Designing a nanobody against a bacterial hemerythrin-like metal-binding protein

The helical site on this bacterial hemerythrin-like metal-binding protein mixes acidic, basic and nonpolar side chains. Covering nonpolar surface is generally favorable, but taking water away from a charge is costly, and a binder here must reconcile the two.

Target sequence: MSSKLNLIGFTEEYLLDIPEIDEQHKRFFDLLAKIGDAAPDLYKVLDDDEVDAVVDVLDELRDYAMLHFRTEEAYMREVDYPGIAKQKSEHNRFMTDVIRMEAEFMNGSAIPAIKIRNFMHDWYREHILELDKPFSLFYKEKTG

Starting nanobody: EVQLVESGGGLVQAGGSLRLSCVASGITLSSSRMAWYRQPPGNERDWVATIYGDITVSADSVKGRFTVSRDNAKNTLYLQMNSLEPEDTATYYCWDRDNRIWGQGTLVTVSS

Structure prediction before any mutation:
């Protein structure tokens, strides 16, 4: 079956069974869905009010991402996770990419809001499945 | 009541350096999302660099040459500009995203 079933929503395949982190992942995807509420058509060039509304949601997402990454890194430090440096590097790259894309979106760029949404969605999905899942197994083994 | 005041602009030779300052009042910079923008003569305003928490990001056109930083004790945002080129000639503005406040700008002219 297609991997397109829930392109913008949290699914059970993302569960790490670390309750605080799972709640934060769920909250992130909920916030990401709000980008669609900010403008009726994310593929079009948006007017100033629509740009402001999208940017407000992106600001909220960016703040939440930083909080979330700090939470994850704290769990990793708790168990001396050997992969923490790669996790921090990936977290920093995400933050810089989002800040750059937002700045380009705000600067009259033709970059559509849908591109930012899809970048965040795809990045989080892959990050959870490829980096967070191995961490969760290590964490359970160390704490269980 | 919220104010941002830029300073440090002026005339400089190509290859030279300048440090711009943006002093804030009525807000605490350490908790704000701050950026530098510039407006070249006859052109639209362009993003230069952003600081958020400990993270800084710069536009490709100034990457490696310009550095944004913050001194929380002085409530001041800085833009260190090195290896200046004539294309860097512009009025430079600091921007507080949270309060949606621009400074008045400071003119930088880079002569060849």
């Amino acid at each position: 079956m297609s991997s397109k079933l829930n392109l913008i929503g949290f699914t059970e395949e993302y569960l790490l069974d670390i309750p605080e982190i799972d709640e934060q992942h769920k909250r992130f995807f909920d916030l990401l869905a709000k980008i669609g509420d900010a403008a009726p058509d994310l593929y079009k060039v948006l007017d100033d009010d629509e740009v402001d509304a999208v940017v407000d949601v992106l600001d909220e997402l960016r703040d939440y991402a930083m909080l979330h990454f700090r939470t994850e890194e704290a769990y990793m430090r708790e168990v001396d996770y050997p992969g923490i440096a790669k996790q921090k590097s990936e977290h920093n790259r995400f933050m810089t990419d989002v800040i750059r894309m937002e700045a380009e979106f705000m600067n009259g760029s033709a970059i559509p809001a849908i591109k930012i949404r899809n970048f965040m969605h795809d990045w989080y999905r892959e990050h959870i499945l490829e980096l967070d899942k191995p961490f969760s197994l290590f964490y359970k083994e160390k704490t269980g | 009541e919220v104010q941002l005041v830029e300073s440090g602009g002026g005339l400089v030779q190509a290859g030279g350096s300048l440090r711009l300052s943006c002093v804030a009042s009525g807000i605490t910079l350490s908790s704000s999302r701050m950026a530098w923008y510039r407006q070249p003569p006859g052109n639209e305003r362009d993003w230069v660099a952003t600081i958020y928490g400990d993270i800084t990001v710069s536009a490709d056109s100034v990457k490696g040459r310009f550095t944004v930083s913050r001194d929380n004790a002085k409530n001041t945002l800085y833009l260190q500009m090195n290896s200046l080129e004539p294309e860097d000639t512009a009025t430079y503005y600091c921007w507080d995203r949270d309060n949606r406040i621009w400074g008045q700008g400071t003119l930088v002219t880079v002569s060849s």

Every structure and outcome here is predicted, and none rests on a binding measurement. All changes are made in the nanobody, and each trial is built on and compared with the best design so far.

1. Problem: What does Arg97→His do in CDR3? Solution: The model finds binding less likely, so arginine stays. It lies against target Val55 and forms salt bridges with target Asp56 and Asp59, whereas the histidine variant has no reliable pose. A shorter, mostly neutral side chain may be unable to replace those bridges in this design.

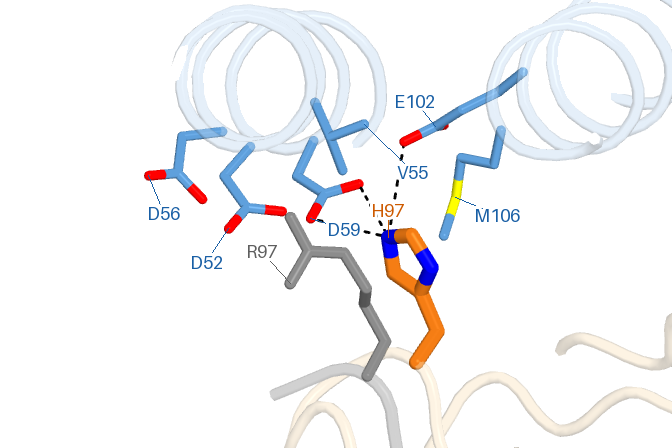
Arg97→His near target Val55, Asp56 and Asp59, with the old side chain gray, the new one orange and target residues blue. The close-ups each come from a single predicted structure, whose polar contacts are dashed; the text counts only contacts that most of the models share.

2. Problem: How does Tyr52→Trp + Ile55→Leu fare in CDR2? Solution: This variant is less likely to bind, by the model, and is dropped. Binder Tyr52 hydrogen-bonds to target Asp63 and touches target Arg62 and Met66, and both original residues cover target Met95 and Ile99. The variant cannot be placed confidently, and neither change can be blamed alone.

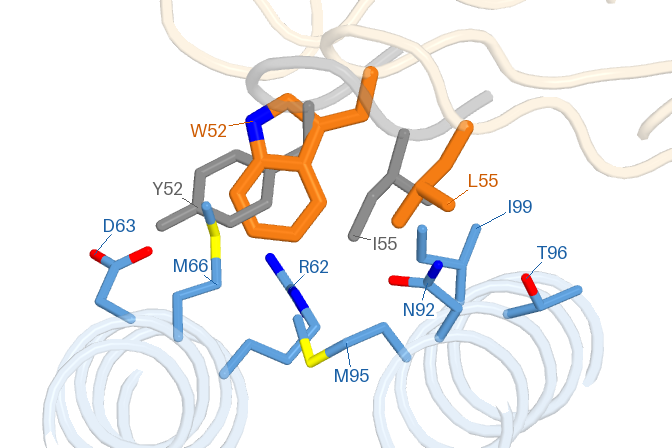
Tyr52→Trp + Ile55→Leu beside target Asp63, Met66, Met95 and Ile99.

3. Problem: What follows from Ile55→Phe? Solution: Predicted binding becomes more likely, and the change is kept. The ring retains isoleucine's contacts with target Met95 and Ile99 and adds target Met66 and Asn92, probably covering this largely nonpolar patch more fully. Elsewhere, binder Asp46 gains a hydrogen bond to target Asn107.

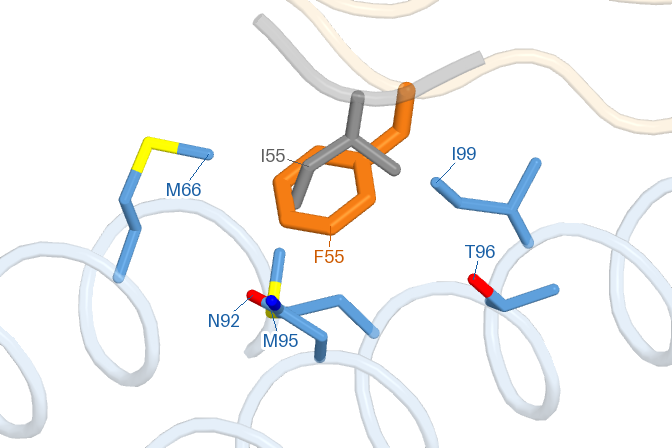
Ile55→Phe among target Met66, Asn92, Met95 and Ile99.

4. Problem: How does the design respond to Arg97→Leu? Solution: By the model it is far less likely to bind, so arginine remains. In the best design so far, binder Arg97 pairs with target Asp59 and Glu102, touches target Met106 and hydrogen-bonds to the backbone of target Val55. Leucine's side chain can make no such polar links, which may be why no dependable pose emerges.

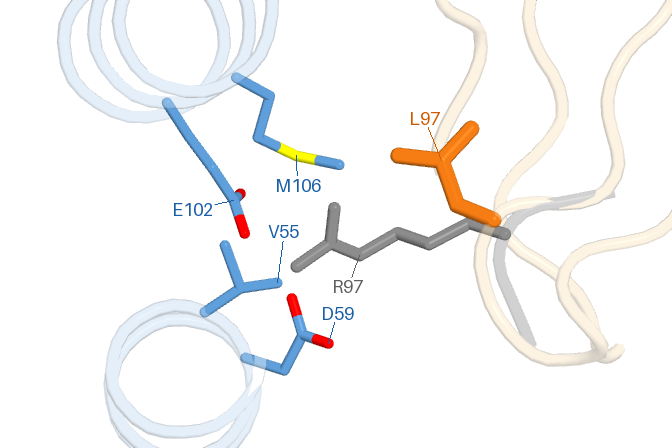
Arg97→Leu, overlaid on the earlier pose, with target Val55, Asp59, Glu102 and Met106.

5. Problem: What comes of Arg97→Lys + Arg100→Tyr in CDR3? Solution: Binding is predicted to be far less likely, and both are discarded. Binder Arg100 forms salt bridges with target Asp52 and Asp56. Lysine preserves the charge at 97, but tyrosine removes it at 100, plausibly spoiling the match to these acids. The variant's placement is uncertain, and the two effects cannot be separated.

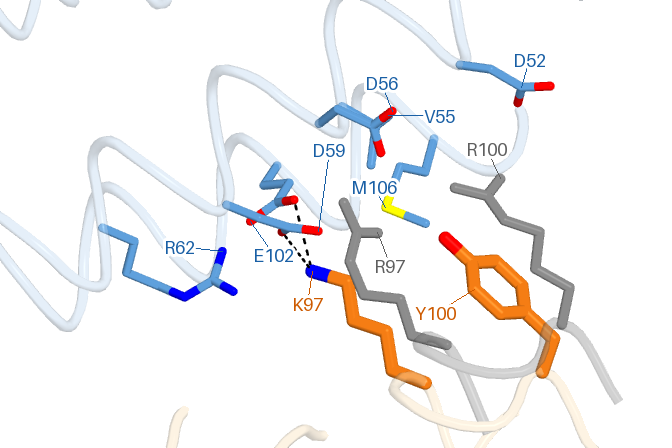
Arg97→Lys + Arg100→Tyr near target Asp52, Asp56, Asp59 and Glu102.

6. Problem: What about Arg33→Met + Asp54→Glu, in CDR1 and CDR2? Solution: The model rates binding more likely, and both carry forward. Binder Arg33 touches target Asp59 but sits near the positive target Arg62, while methionine rests on target Ile99. Binder Glu54 grazes target Asn92, where aspartate had no steady partner. Relief of repulsion may outweigh the loss of binder Asp46's hydrogen bond, though neither change is tested alone.

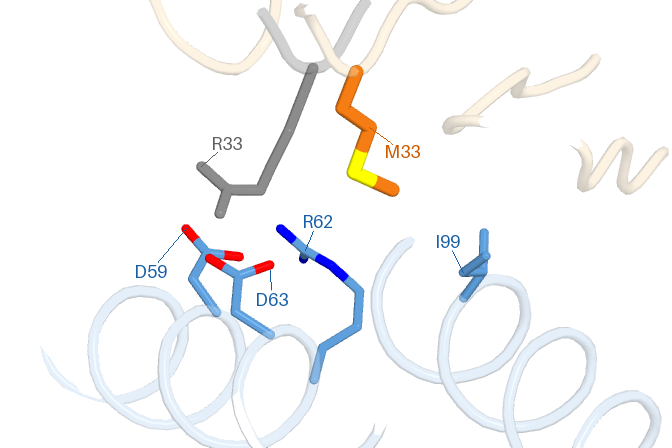
Arg33→Met with target Asp59, Arg62, Asp63 and Ile99.

7. Problem: Where does Tyr52→Pro + Glu54→Arg lead? Solution: The result is far less likely to bind, by the model, and is set aside. No trustworthy pose is found. Proline removes the ring that meets target Arg62, Met66 and Ile99 and may distort CDR2, while arginine reverses the charge at binder position 54. Either could contribute.

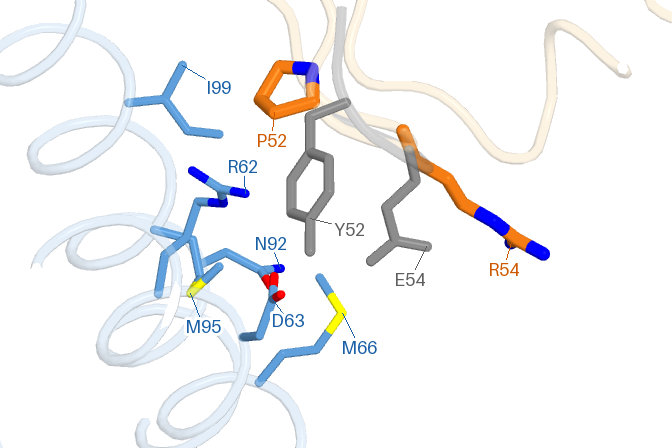
Tyr52→Pro + Glu54→Arg, overlaid on the earlier pose, near target Arg62, Met66, Asn92 and Ile99.

8. Problem: What is the effect of Phe55→Tyr + Arg97→Leu? Solution: Modelled binding becomes far less likely, and neither is kept. Tyrosine retains most of phenylalanine's contacts and adds a hydrogen bond to target Asn92. Leucine still touches target Met106 but gives up the salt bridges to target Asp59 and Glu102. Trial 4 makes leucine the likelier cause.

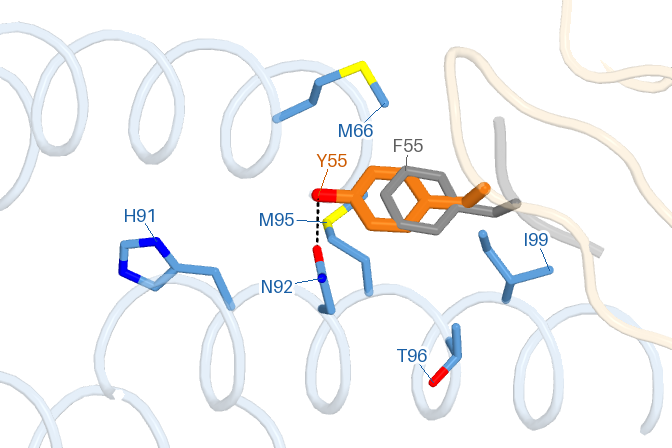
Phe55→Tyr among target Met66, Asn92, Met95 and Ile99.

9. Problem: How does Tyr52→Trp fare alone? Solution: It makes binding more likely in the model and is adopted. Tryptophan loses the hydrogen bond to target Asp63, but covers target Met95 as well as Arg62, Met66 and Ile99, and binder Asp46 regains its bond to target Asn107. Broader packing seems to repay the loss. Trial 2's result may therefore reflect Leu55 or the different surrounding binder residues.

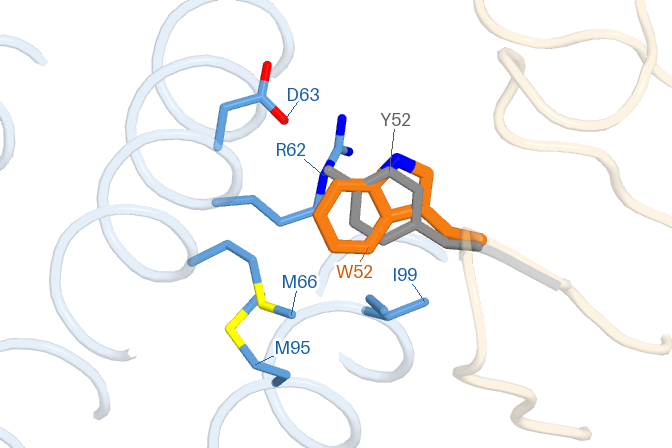
Tyr52→Trp beside target Arg62, Asp63, Met66, Met95 and Ile99.

10. Problem: What happens with Thr56→Ala + Arg97→Phe, in CDR2 and CDR3? Solution: Binding is about as likely as before, by the model, and the pair is not adopted. Binder position 56 only brushes the target either way. Phenylalanine trades arginine's salt bridges for packing against target Glu102, Ala103 and Met106. Binder Tyr37 gains contacts, while those to target Asn107 disappear. The gains and losses appear to cancel.

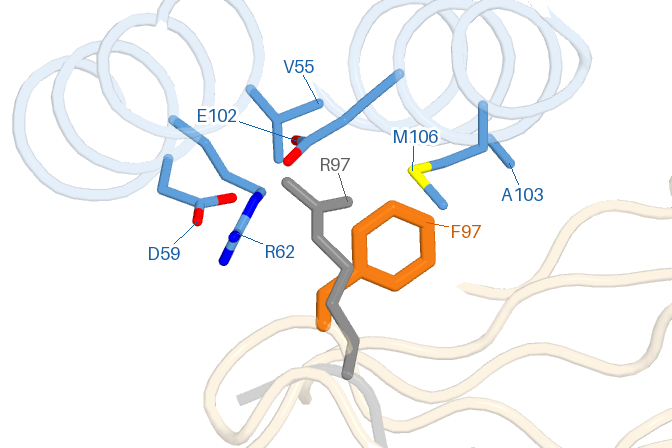
Arg97→Phe near target Asp59, Glu102, Ala103 and Met106.

11. Problem: What does Trp52→Phe do? Solution: The model judges binding less likely, so tryptophan stays. The smaller ring still meets target Arg62, Met66 and Ile99 but no longer reaches target Met95, which supports the idea that coverage matters here.

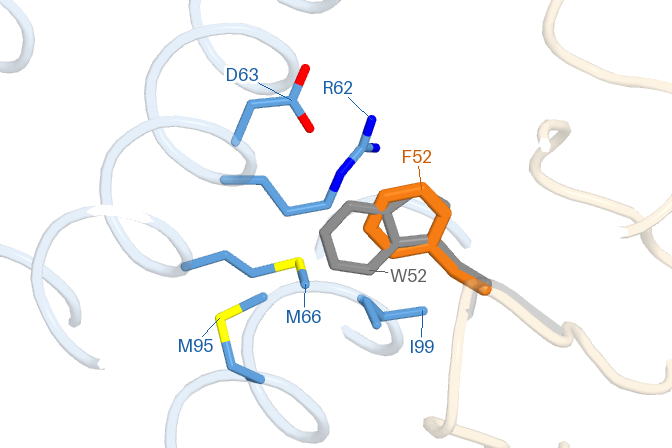
Trp52→Phe with target Arg62, Met66, Met95 and Ile99.

12. Problem: How does Trp52→His + Phe55→Ile compare? Solution: It is less likely to bind, by the model, and is not retained. Histidine loses target Arg62 and Met95, while isoleucine loses target Met66 and Asn92. Binder Arg100 also loses its bridge to target Asp52. Reduced packing fits trials 3 and 11, though each change's share is unknown.

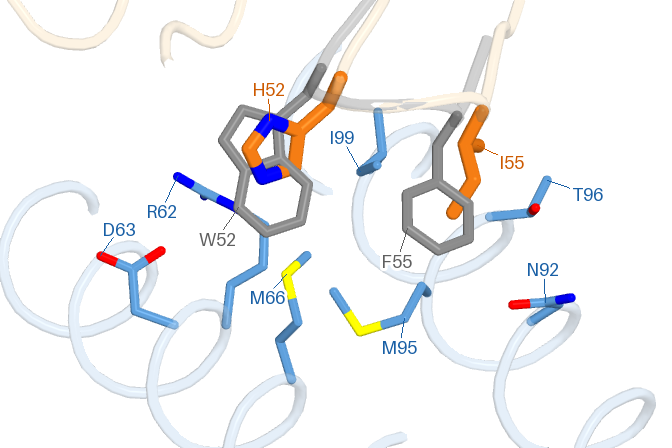
Trp52→His + Phe55→Ile among target Arg62, Met66, Asn92 and Met95.

13. Problem: What results from Phe55→Ser? Solution: Predicted binding is far less likely, and phenylalanine remains. Its ring spans target Met66, Asn92, Met95, Thr96 and Ile99. Small, polar serine presumably leaves much of that surface uncovered, and the model settles on no convincing arrangement.

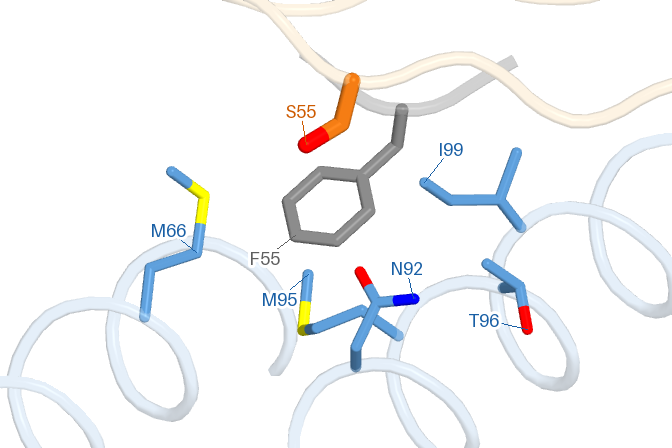
Phe55→Ser beside target Met66, Asn92, Met95, Thr96 and Ile99.

14. Problem: What about Ala59→Val + Arg97→His, in CDR2 and CDR3? Solution: Together they make binding more likely, by the model, and both are kept. Valine grazes target Arg100, where alanine had no steady contact. Histidine replaces the salt bridges to target Asp59 and Glu102 with hydrogen bonds, still touches target Met106, and may ease repulsion from target Arg62. Binder Arg100 gains a bridge to target Asp59. The contrast with trial 1 suggests that context matters, although histidine cannot be credited apart from valine.

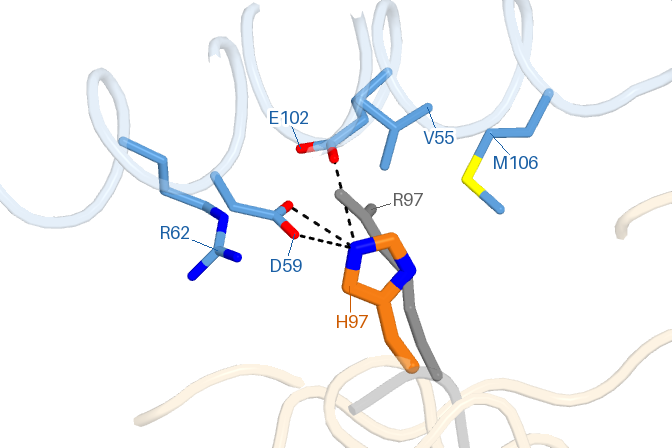
Arg97→His near target Asp59, Arg62, Glu102 and Met106.

15. Problem: What follows from Arg100→Glu in CDR3? Solution: The model makes binding far less likely, so the change is dropped. Binder Arg100 pairs with target Asp52, Asp56 and Asp59. Glutamate would probably turn that attraction into repulsion, and the variant has no reliable placement.

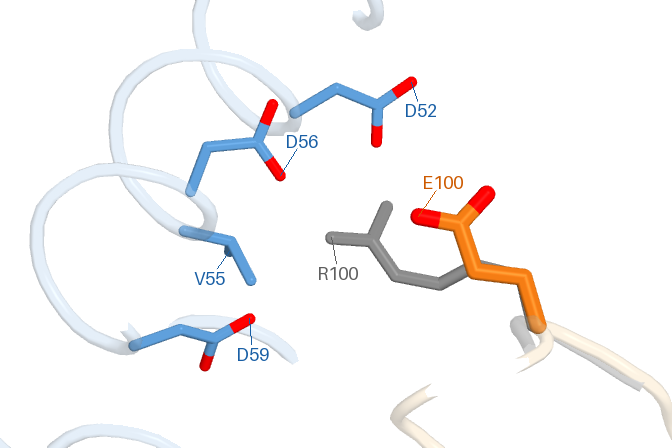
Arg100→Glu, overlaid on the earlier pose, with target Asp52, Asp56 and Asp59.

16. Problem: How does Thr50→Asp fare in CDR2? Solution: This design is far less likely to bind, by the model, and threonine stays. It rests against target Ile99, so aspartate would likely pay for burying a charge against a nonpolar side chain. No credible pose is available to confirm this.

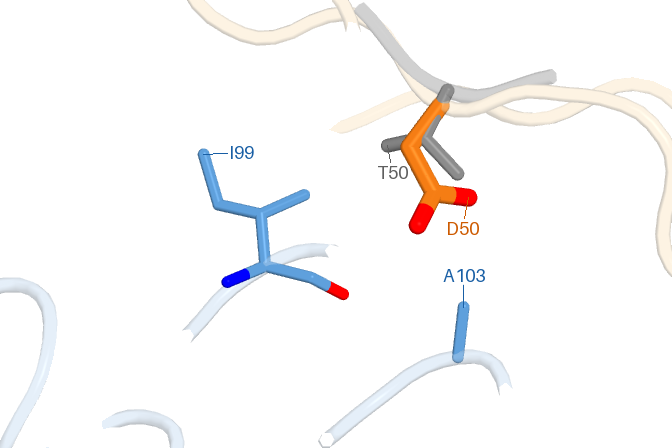
Thr50→Asp, overlaid on the earlier pose, beside target Ile99 and Ala103.

The best design overall comes from trial 14 and carries Arg33→Met + Tyr52→Trp + Asp54→Glu + Ile55→Phe + Ala59→Val + Arg97→His. By the model it is far more likely to bind than the starting nanobody, and its interface is predicted with confidence.

Final sequence: EVQLVESGGGLVQAGGSLRLSCVASGITLSSSMMAWYRQPPGNERDWVATIWGEFTVSVDSVKGRFTVSRDNAKNTLYLQMNSLEPEDTATYYCWDHDNRIWGQGTLVTVSS

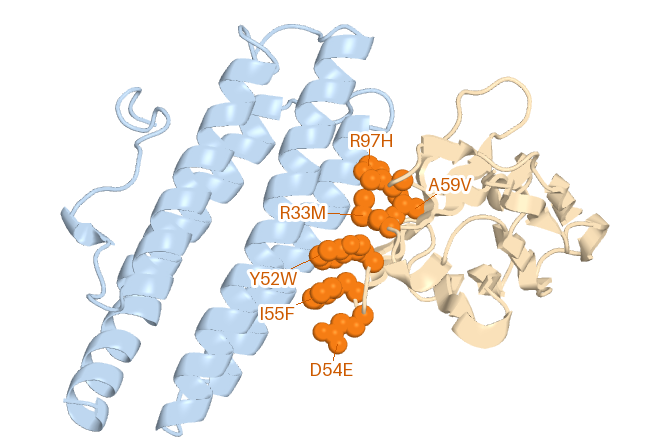
The whole final complex, with the target pale blue, the binder pale orange and side chains that differ from the start as orange spheres.

Against this target, the predictions favor large aromatic side chains, binder Trp52 and Phe55, over target Met66, Met95 and Ile99, with uncharged binder Thr50 alongside. They also favor a positive binder Arg100 facing target Asp52, Asp56 and Asp59. Binder position 97 depends on context: arginine or histidine can engage target Asp59 and Glu102, and phenylalanine appears tolerated. Neutral binder Met33 seems to suit target Arg62, and binder Glu54 pairs with target Arg70, though their separate worth is unknown. Untested supporting contacts join binder Trp47 to target Ala103 and Asn107, and binder Ser58 and Asp60 to target Arg100. In the binder, the predictions argue against smaller side chains at 52 or 55, leucine at 97, and a negative charge at 50 or 100.